Side-chain replacements in a minibinder against a CBS domain protein

The starting design was a 79-residue minibinder that laid two helices and their connecting loop against a putative signal transduction protein with a CBS domain, from Eubacteriales. The target sequence may represent only one domain of that protein. Nothing was measured: all structures and effects on binding were computed.

Target: MKVKEIMTKNIAYLNPMSTVVEAAQLMQKHNVGAIPVCDQSGVIGLVTDRDIVVRNIAHGKSPNDTPVKDVMTSQVTTISPETDVDDATKIMSQNQVRRLPVVENNMLVGILSLGDMAADSRFDTEASKALAEISIPAKPEKMPKK

Starting design: DDDFDDFIRVFIFLFRSFAKRLIKALNGDFDDDDDYYYYDDDAEYYAERLNLLKKAFEKYMRKRKEEEEERRRRKRRRQ

A model of the two together, with the target as the first chain:
């Protein structure tokens, strides 16, 4: 089973000069906590609601005057549409994330989430494995390796 | 004021989002996948973020009040 078969293809994204206000509006509209940031070279980052709290609001900066490039997470783990879903769940667990941007030729082509796997009954076991690894009490002993 | 409205809009969105997640975490609901990350203790994390948002709001309102008072002083001195 390939990521392209279950990924979300209708993707909201931002350019790096989009404002924090625009990011929050997209997050609210799509009920997501993260929006990919793309330019001509492809996916360059991901802005999260956590980023906005920590890097914008907490510093008293104006959301309307702050471009997302100044608050985004620039080290983003991505996967290919040809990636096996089993491998994608391992990557989610290893990186402690619930979503992975799907990239082909440096272009954003989709997003895979734990919700996409849970909605497909063939992957209930894979979603359960990813949730179990994310939630396992032994994670604190392995967290310092990151 | 457009800056104030934008700040308030973003603040309310963040506060409601993290408050919803805190309530779900306290109730043992684990299927909220709108967050990009996962945490060792979701309830503790979201409670800390809500407190950070509260402090940021108070700091913003204090700064805004100080800027309004400075503008009033400048107007009086133009006479």

Along the binder's first helix, Phe7, Val10, Phe13, Leu14 and Phe18 covered a largely nonpolar surface that included target Val21, Ala24, Met27, Val53, Ile57 and Pro63, while binder Arg21 formed a salt bridge with target Asp49. The loop made backbone hydrogen bonds with target Gly33, Gln96 and Arg98, and the second helix rested against target Val53, Val54, Ile57 and Ala58. Each variant was made from, and compared with, the best design so far, termed the parent. All replacements were in the binder.

Tyr45Asp replaced a second-helix tyrosine that only grazed target Arg50. Predicted engagement of the target persisted essentially unchanged, and the parent was kept. Asp45 found no lasting partner, and the binder shifted, gaining a hydrogen bond from its Ser17 to target Asp49 but losing the backbone bond to target Gly33. These changes may have offset one another.

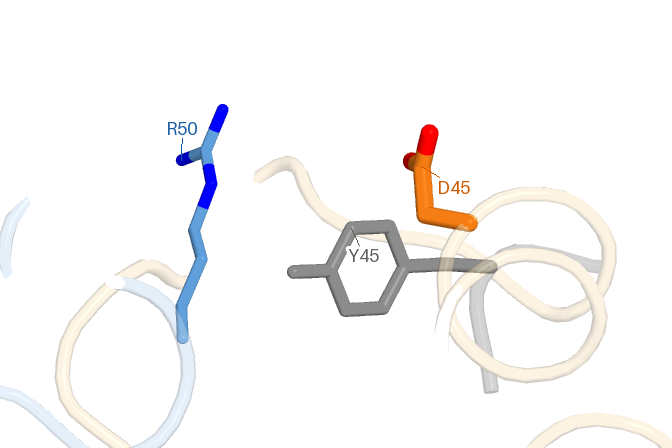
Tyr45Asp beside target Arg50, with the old side chain in gray, the new one in orange and target residues in blue. Each close-up shows one of several predicted models, with close polar atoms joined by dashes; some don't hold up in repeat predictions, and the text doesn't count them.

Asp6His altered a first-helix residue lying against target Val21 and Asn64. With it applied, modelled binding was maintained. Histidine touched the same residues, which suggested that this contact did not depend on a negative charge.

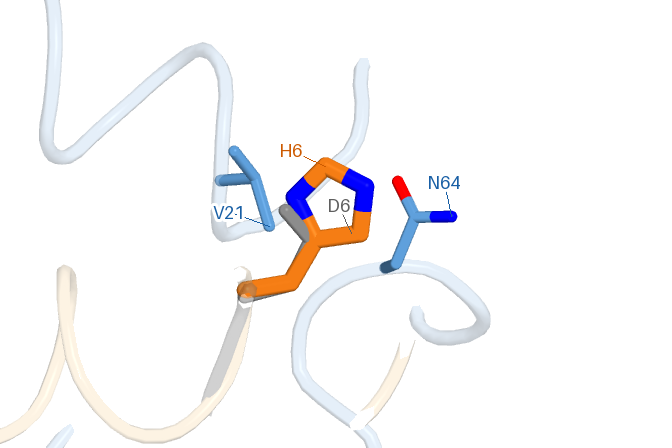
Asp6His with target Val21 and Asn64.

Lys63Arg exchanged a second-helix lysine that had no persistent contact with the target. For binding, the replacement was predicted to be neutral. Arginine merely brushed target Gly60, probably too lightly to matter.

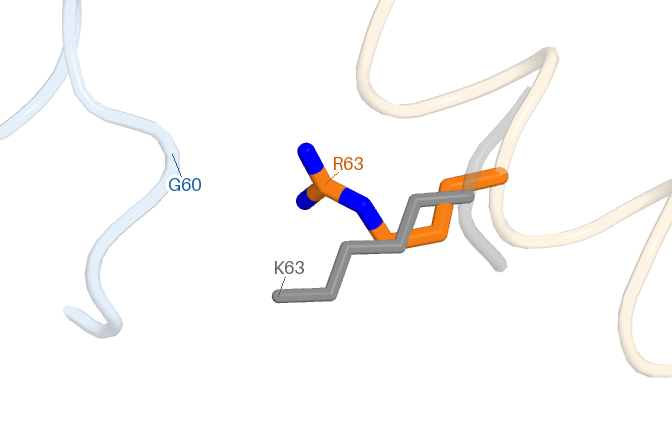
Lys63Arg with target Gly60.

Phe13Leu removed a first-helix ring that rested on target Ala24, Met27 and Gln28. The expected affinity fell sharply, and the variant could not be placed on the target with confidence. Leucine is also hydrophobic, so the size and flat face of phenylalanine were probably needed to cover this patch of helix.

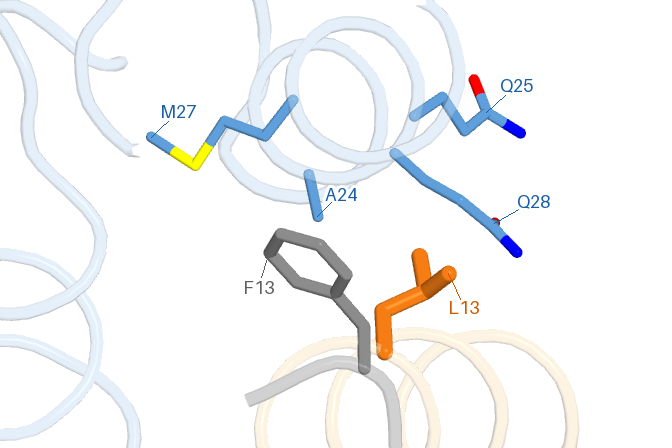
Phe13Leu with target Ala24, Gln25, Met27 and Gln28.

Tyr36Asp changed a loop tyrosine that sat in a pocket formed by target Ala34, Leu46, Thr48, Val97 and Arg99, its backbone paired with that of target Arg98. Carrying this replacement, the modelled complex appeared more stable, and the variant became the parent. The pose shifted, and Asp36 formed a salt bridge with target Arg50, although it also lay near the like-charged target Asp49. The pocket did not stay empty: binder Tyr37 moved into it, while binder Asp35 took over the backbone bond to target Gly33. The loop had in effect slipped by one residue, and the gain may have come from keeping a tyrosine in the pocket while presenting an acid to the target's arginine.

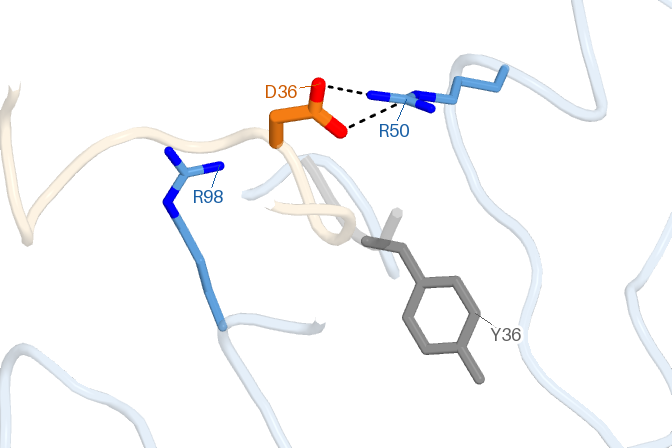
Tyr36Asp with target Arg50 and Arg98, the old binder laid onto the new pose.

Arg21Lys altered the first-helix residue that paired with target Asp49 and lay close to target Arg50. According to the model, it likely diminished binding greatly. Lysine kept the salt bridge, but binder Phe7 lost target Pro63, and binder Arg49 approached the like-charged target Arg50. Charge alone seemed insufficient; arginine's broad guanidinium group may have set the helix more precisely, though the contacts did not fully explain so large a loss.

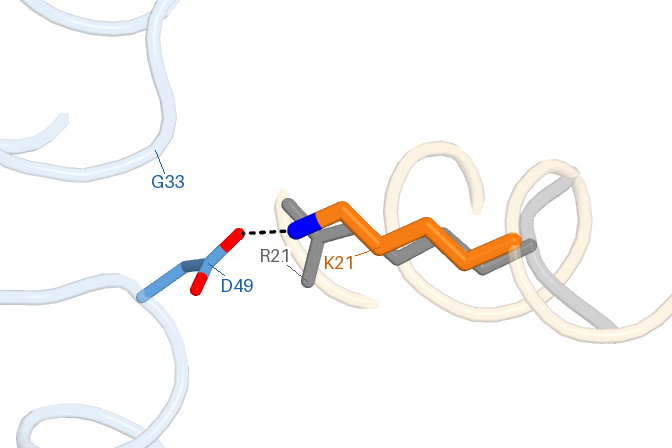
Arg21Lys with target Gly33 and Asp49.

Phe30Tyr added a hydroxyl to a loop ring that touched target Leu131. Computed engagement remained about the same. The tyrosine lay against target Ser135 instead, and binder Leu14 lost contact with target Ile52. The ring could apparently change partners at little cost.

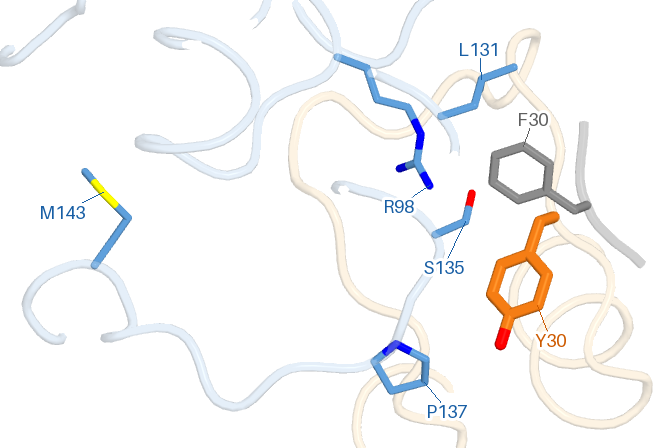
Phe30Tyr with target Arg98, Leu131, Ser135, Pro137 and Met143.

Asp35Glu lengthened a loop residue that touched target Val32, bonded to the backbone of target Gly33 and sat near target Asp49. With it applied, predicted binding was reduced. Glutamate kept the first two contacts and escaped the neighboring negative charge, so the contacts offered no clear explanation. The longer side chain may have fitted this stretch less well.

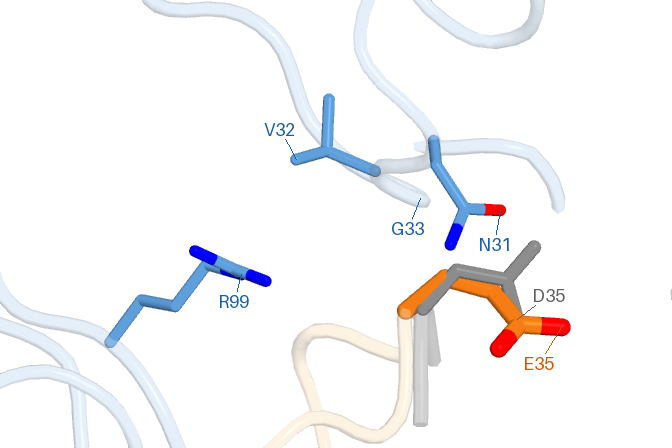
Asp35Glu with target Asn31, Val32, Gly33 and Arg99.

Asp35Gln put a neutral amide at the same site beside target Val32 and Gly33. For binding, it was predicted to be strongly detrimental. Glutamine preserved those contacts and reached target Asn31, but binder Asp34 lost its contact with target Arg98, and binder Arg49 drew near target Arg50. Together, the two variants suggested that extra length was costly and that losing the charge, near several target arginines, added to the cost.

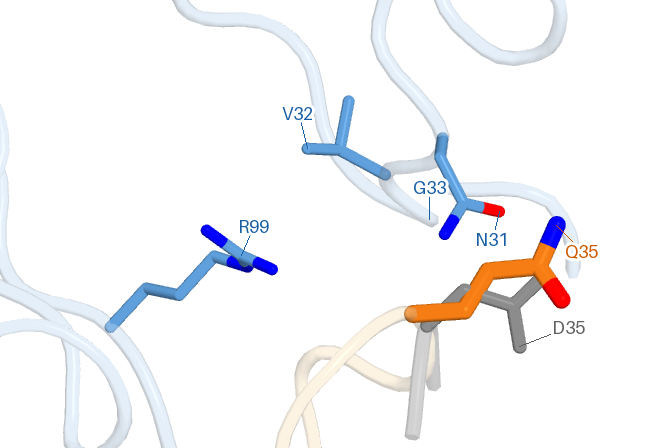
Asp35Gln with target Asn31, Val32, Gly33 and Arg99.

Asp32Ala trimmed a loop residue in contact with target Leu114 and Ala118. The computed affinity stayed about where it was. Alanine still touched target Leu114 and, while losing target Ala118, gained a backbone hydrogen bond with target Gly115. The carboxylate therefore seemed dispensable.

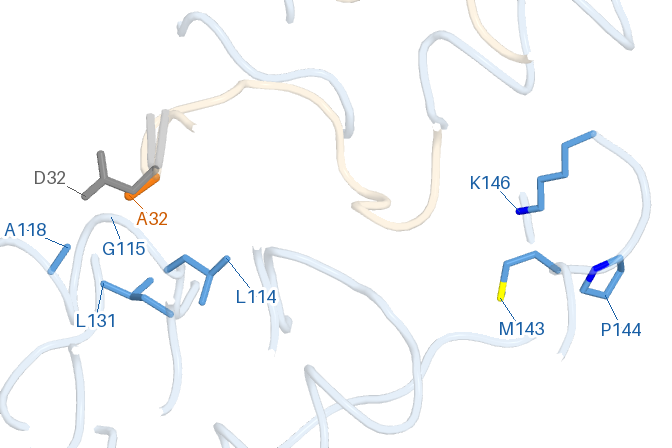
Asp32Ala with target residues including Leu114, Gly115 and Ala118.

Tyr46Arg replaced a second-helix tyrosine in glancing contact with target Arg50. The modelled complex appeared far less stable than that of the parent. Arg46 lay near target Arg98, binder Arg49 approached target Arg50, and binder Leu14 and Phe18 lost their respective contacts with target Ile52 and Arg50. Repulsion from an already positive region of the target was a plausible cause.

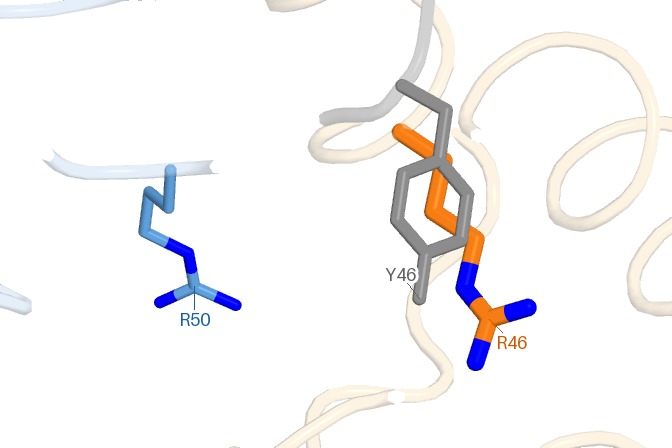
Tyr46Arg with target Arg50.

Tyr37Leu changed the loop tyrosine now enclosed by target Ala34, Leu46, Thr48, Val97 and Arg99. The model indicated that it likely weakened binding severely, and no reliable arrangement of the complex emerged. A shorter, branched side chain presumably could not fill a pocket that had held a tyrosine in both registers of the loop.

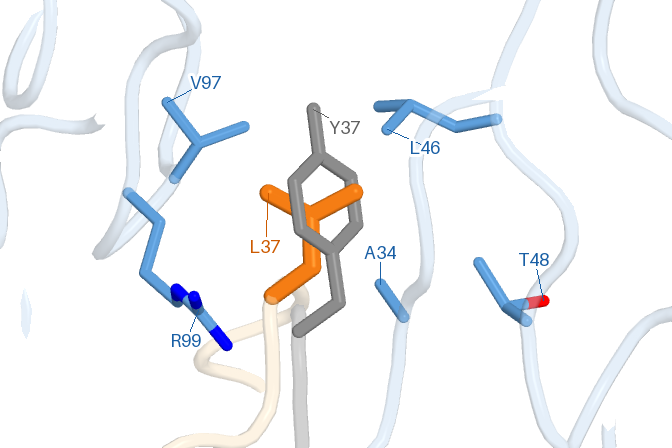
Tyr37Leu with target Ala34, Leu46, Thr48, Val97 and Arg99.

Ala56Gly removed a second-helix methyl group that pressed against target Ile57. Predicted engagement intensified, and this variant, which also carried Tyr36Asp, became the parent. Glycine only skimmed target Ile57, Ala58 and Gly60, but binder Tyr45 gained a hydrogen bond to target Arg50, and binder Lys59 met target His59. Against this, binder Asp36 lost its salt bridge, binder Asp6 left target Asn64, and binder Arg49 neared target Arg50. Glycine usually destabilizes a helix, but here the lack of a side chain may have let the helix settle more favorably along the target.

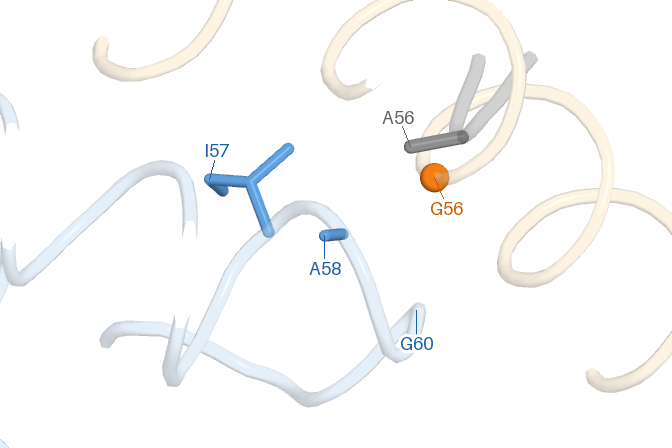
Ala56Gly with target Ile57, Ala58 and Gly60.

Gly56Trp placed the largest side chain where glycine had lightly met target Ile57, Ala58 and Gly60. With it applied, binding was expected to be much reduced. Tryptophan lay on target Ile57 and Pro63, while binder Phe7 lost target Ile57 and binder Asp3 lost a hydrogen bond to target Ser62. The indole probably competed with the first helix for space, consistent with the preference for glycine over alanine.

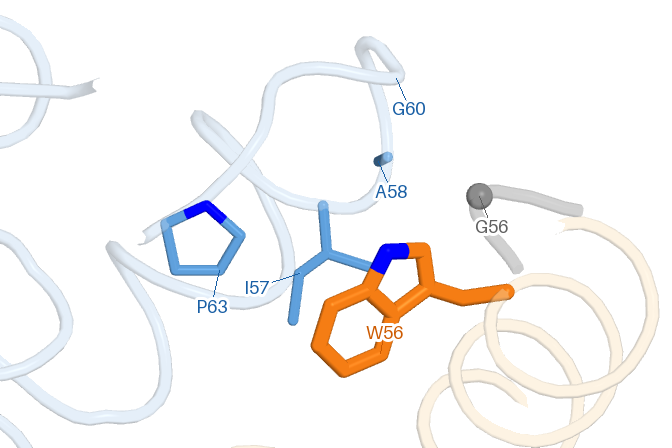
Gly56Trp with target Ile57, Ala58, Gly60 and Pro63.

Phe18Glu substituted an acid for a first-helix ring that covered target Asp49 and Val53. For predicted binding, it was highly detrimental, and the binder's position became uncertain. Glutamate would both remove nonpolar cover from the valine and bring a negative charge toward the aspartate, and either effect could have contributed.

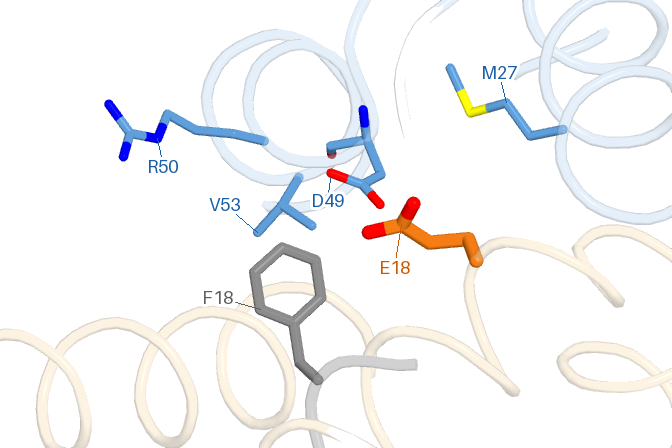
Phe18Glu with target Met27, Asp49, Arg50 and Val53, the variant laid onto the earlier design's pose.

Phe7Leu shrank a first-helix residue that spanned target Ile57 and Pro63. The modelled affinity fell. Leucine retained only the proline contact, while binder Asp3 lost its bond to target Ser62 and binder Leu14 parted from target Ile52. The ring's greater reach appeared necessary to cover the whole patch.

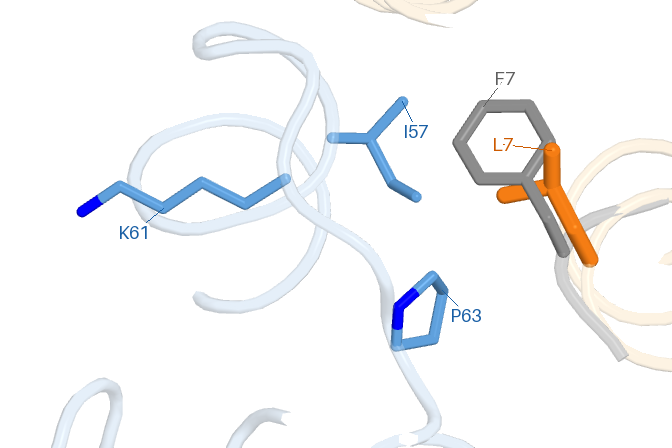
Phe7Leu with target Ile57, Lys61 and Pro63.

Phe30Ala removed a loop ring that, in this parent, made only marginal contact with target Ser135. The computed complex appeared about as stable as before. Alanine had no consistent partner, which, together with the earlier tyrosine variant, suggested that this position contributed little.

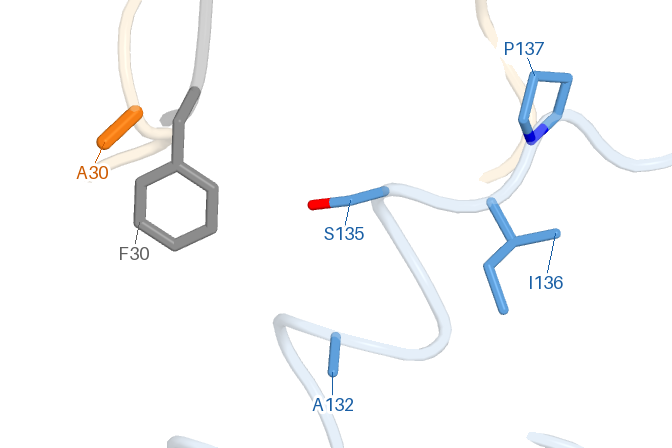
Phe30Ala with target Ala132, Ser135, Ile136 and Pro137.

Val10Ser altered a first-helix residue nestled among target Val21, Ala24, Ile57 and Pro63. By the model's account, it likely diminished binding drastically, and no dependable bound structure was obtained. A small polar side chain would probably underfill this hydrophobic hollow and bury a hydroxyl without a good partner.

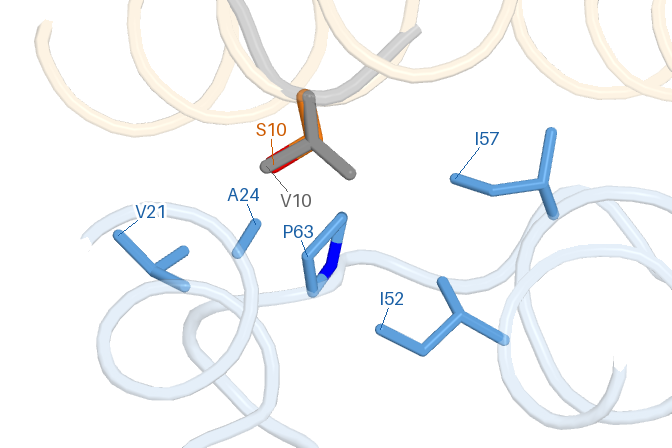
Val10Ser with target Val21, Ala24, Ile52, Ile57 and Pro63.

The best design overall was Tyr36Asp/Ala56Gly, which was predicted to bind far better than the starting design and had a confidently modelled interface.

Final design: DDDFDDFIRVFIFLFRSFAKRLIKALNGDFDDDDDDYYYDDDAEYYAERLNLLKKGFEKYMRKRKEEEEERRRRKRRRQ

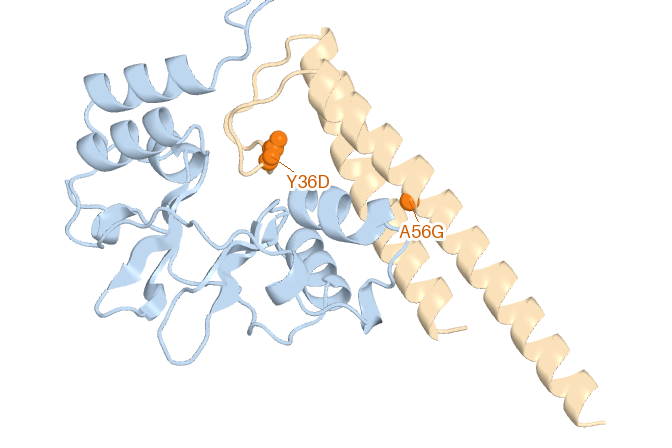
The whole final complex, with the target in pale blue, the binder in pale orange and the Tyr36Asp/Ala56Gly replacements as orange spheres.

The predictions favored a binder whose first helix presented a closely fitted hydrophobic face: valine at position 10 in the hollow around target Val21 and Ile57, and phenylalanine at positions 7, 13 and 18. Leucine was an inadequate substitute at 7 and 13, and the polar replacements at 10 and 18 were strongly disfavored. Beside this face, arginine was preferred to lysine at position 21, opposite target Asp49.

In the loop, the predictions favored backbone pairing with target Gly33, Gln96 and Arg98, short acidic residues at binder positions 35 and 36, and a tyrosine at 37 in the pocket around target Leu46 and Val97. Binder Tyr38 and Tyr39 extended this surface in the final design, although neither was varied. On the second helix, glycine was preferred at position 56, whereas a bulky residue there or an arginine at 46, near the target's own arginines, was best avoided. Binder positions 6, 30, 32, 45 and 63 tolerated the replacements tried and seemed the freest to vary, though Tyr45 gained its hydrogen bond to target Arg50 only after it had been tested.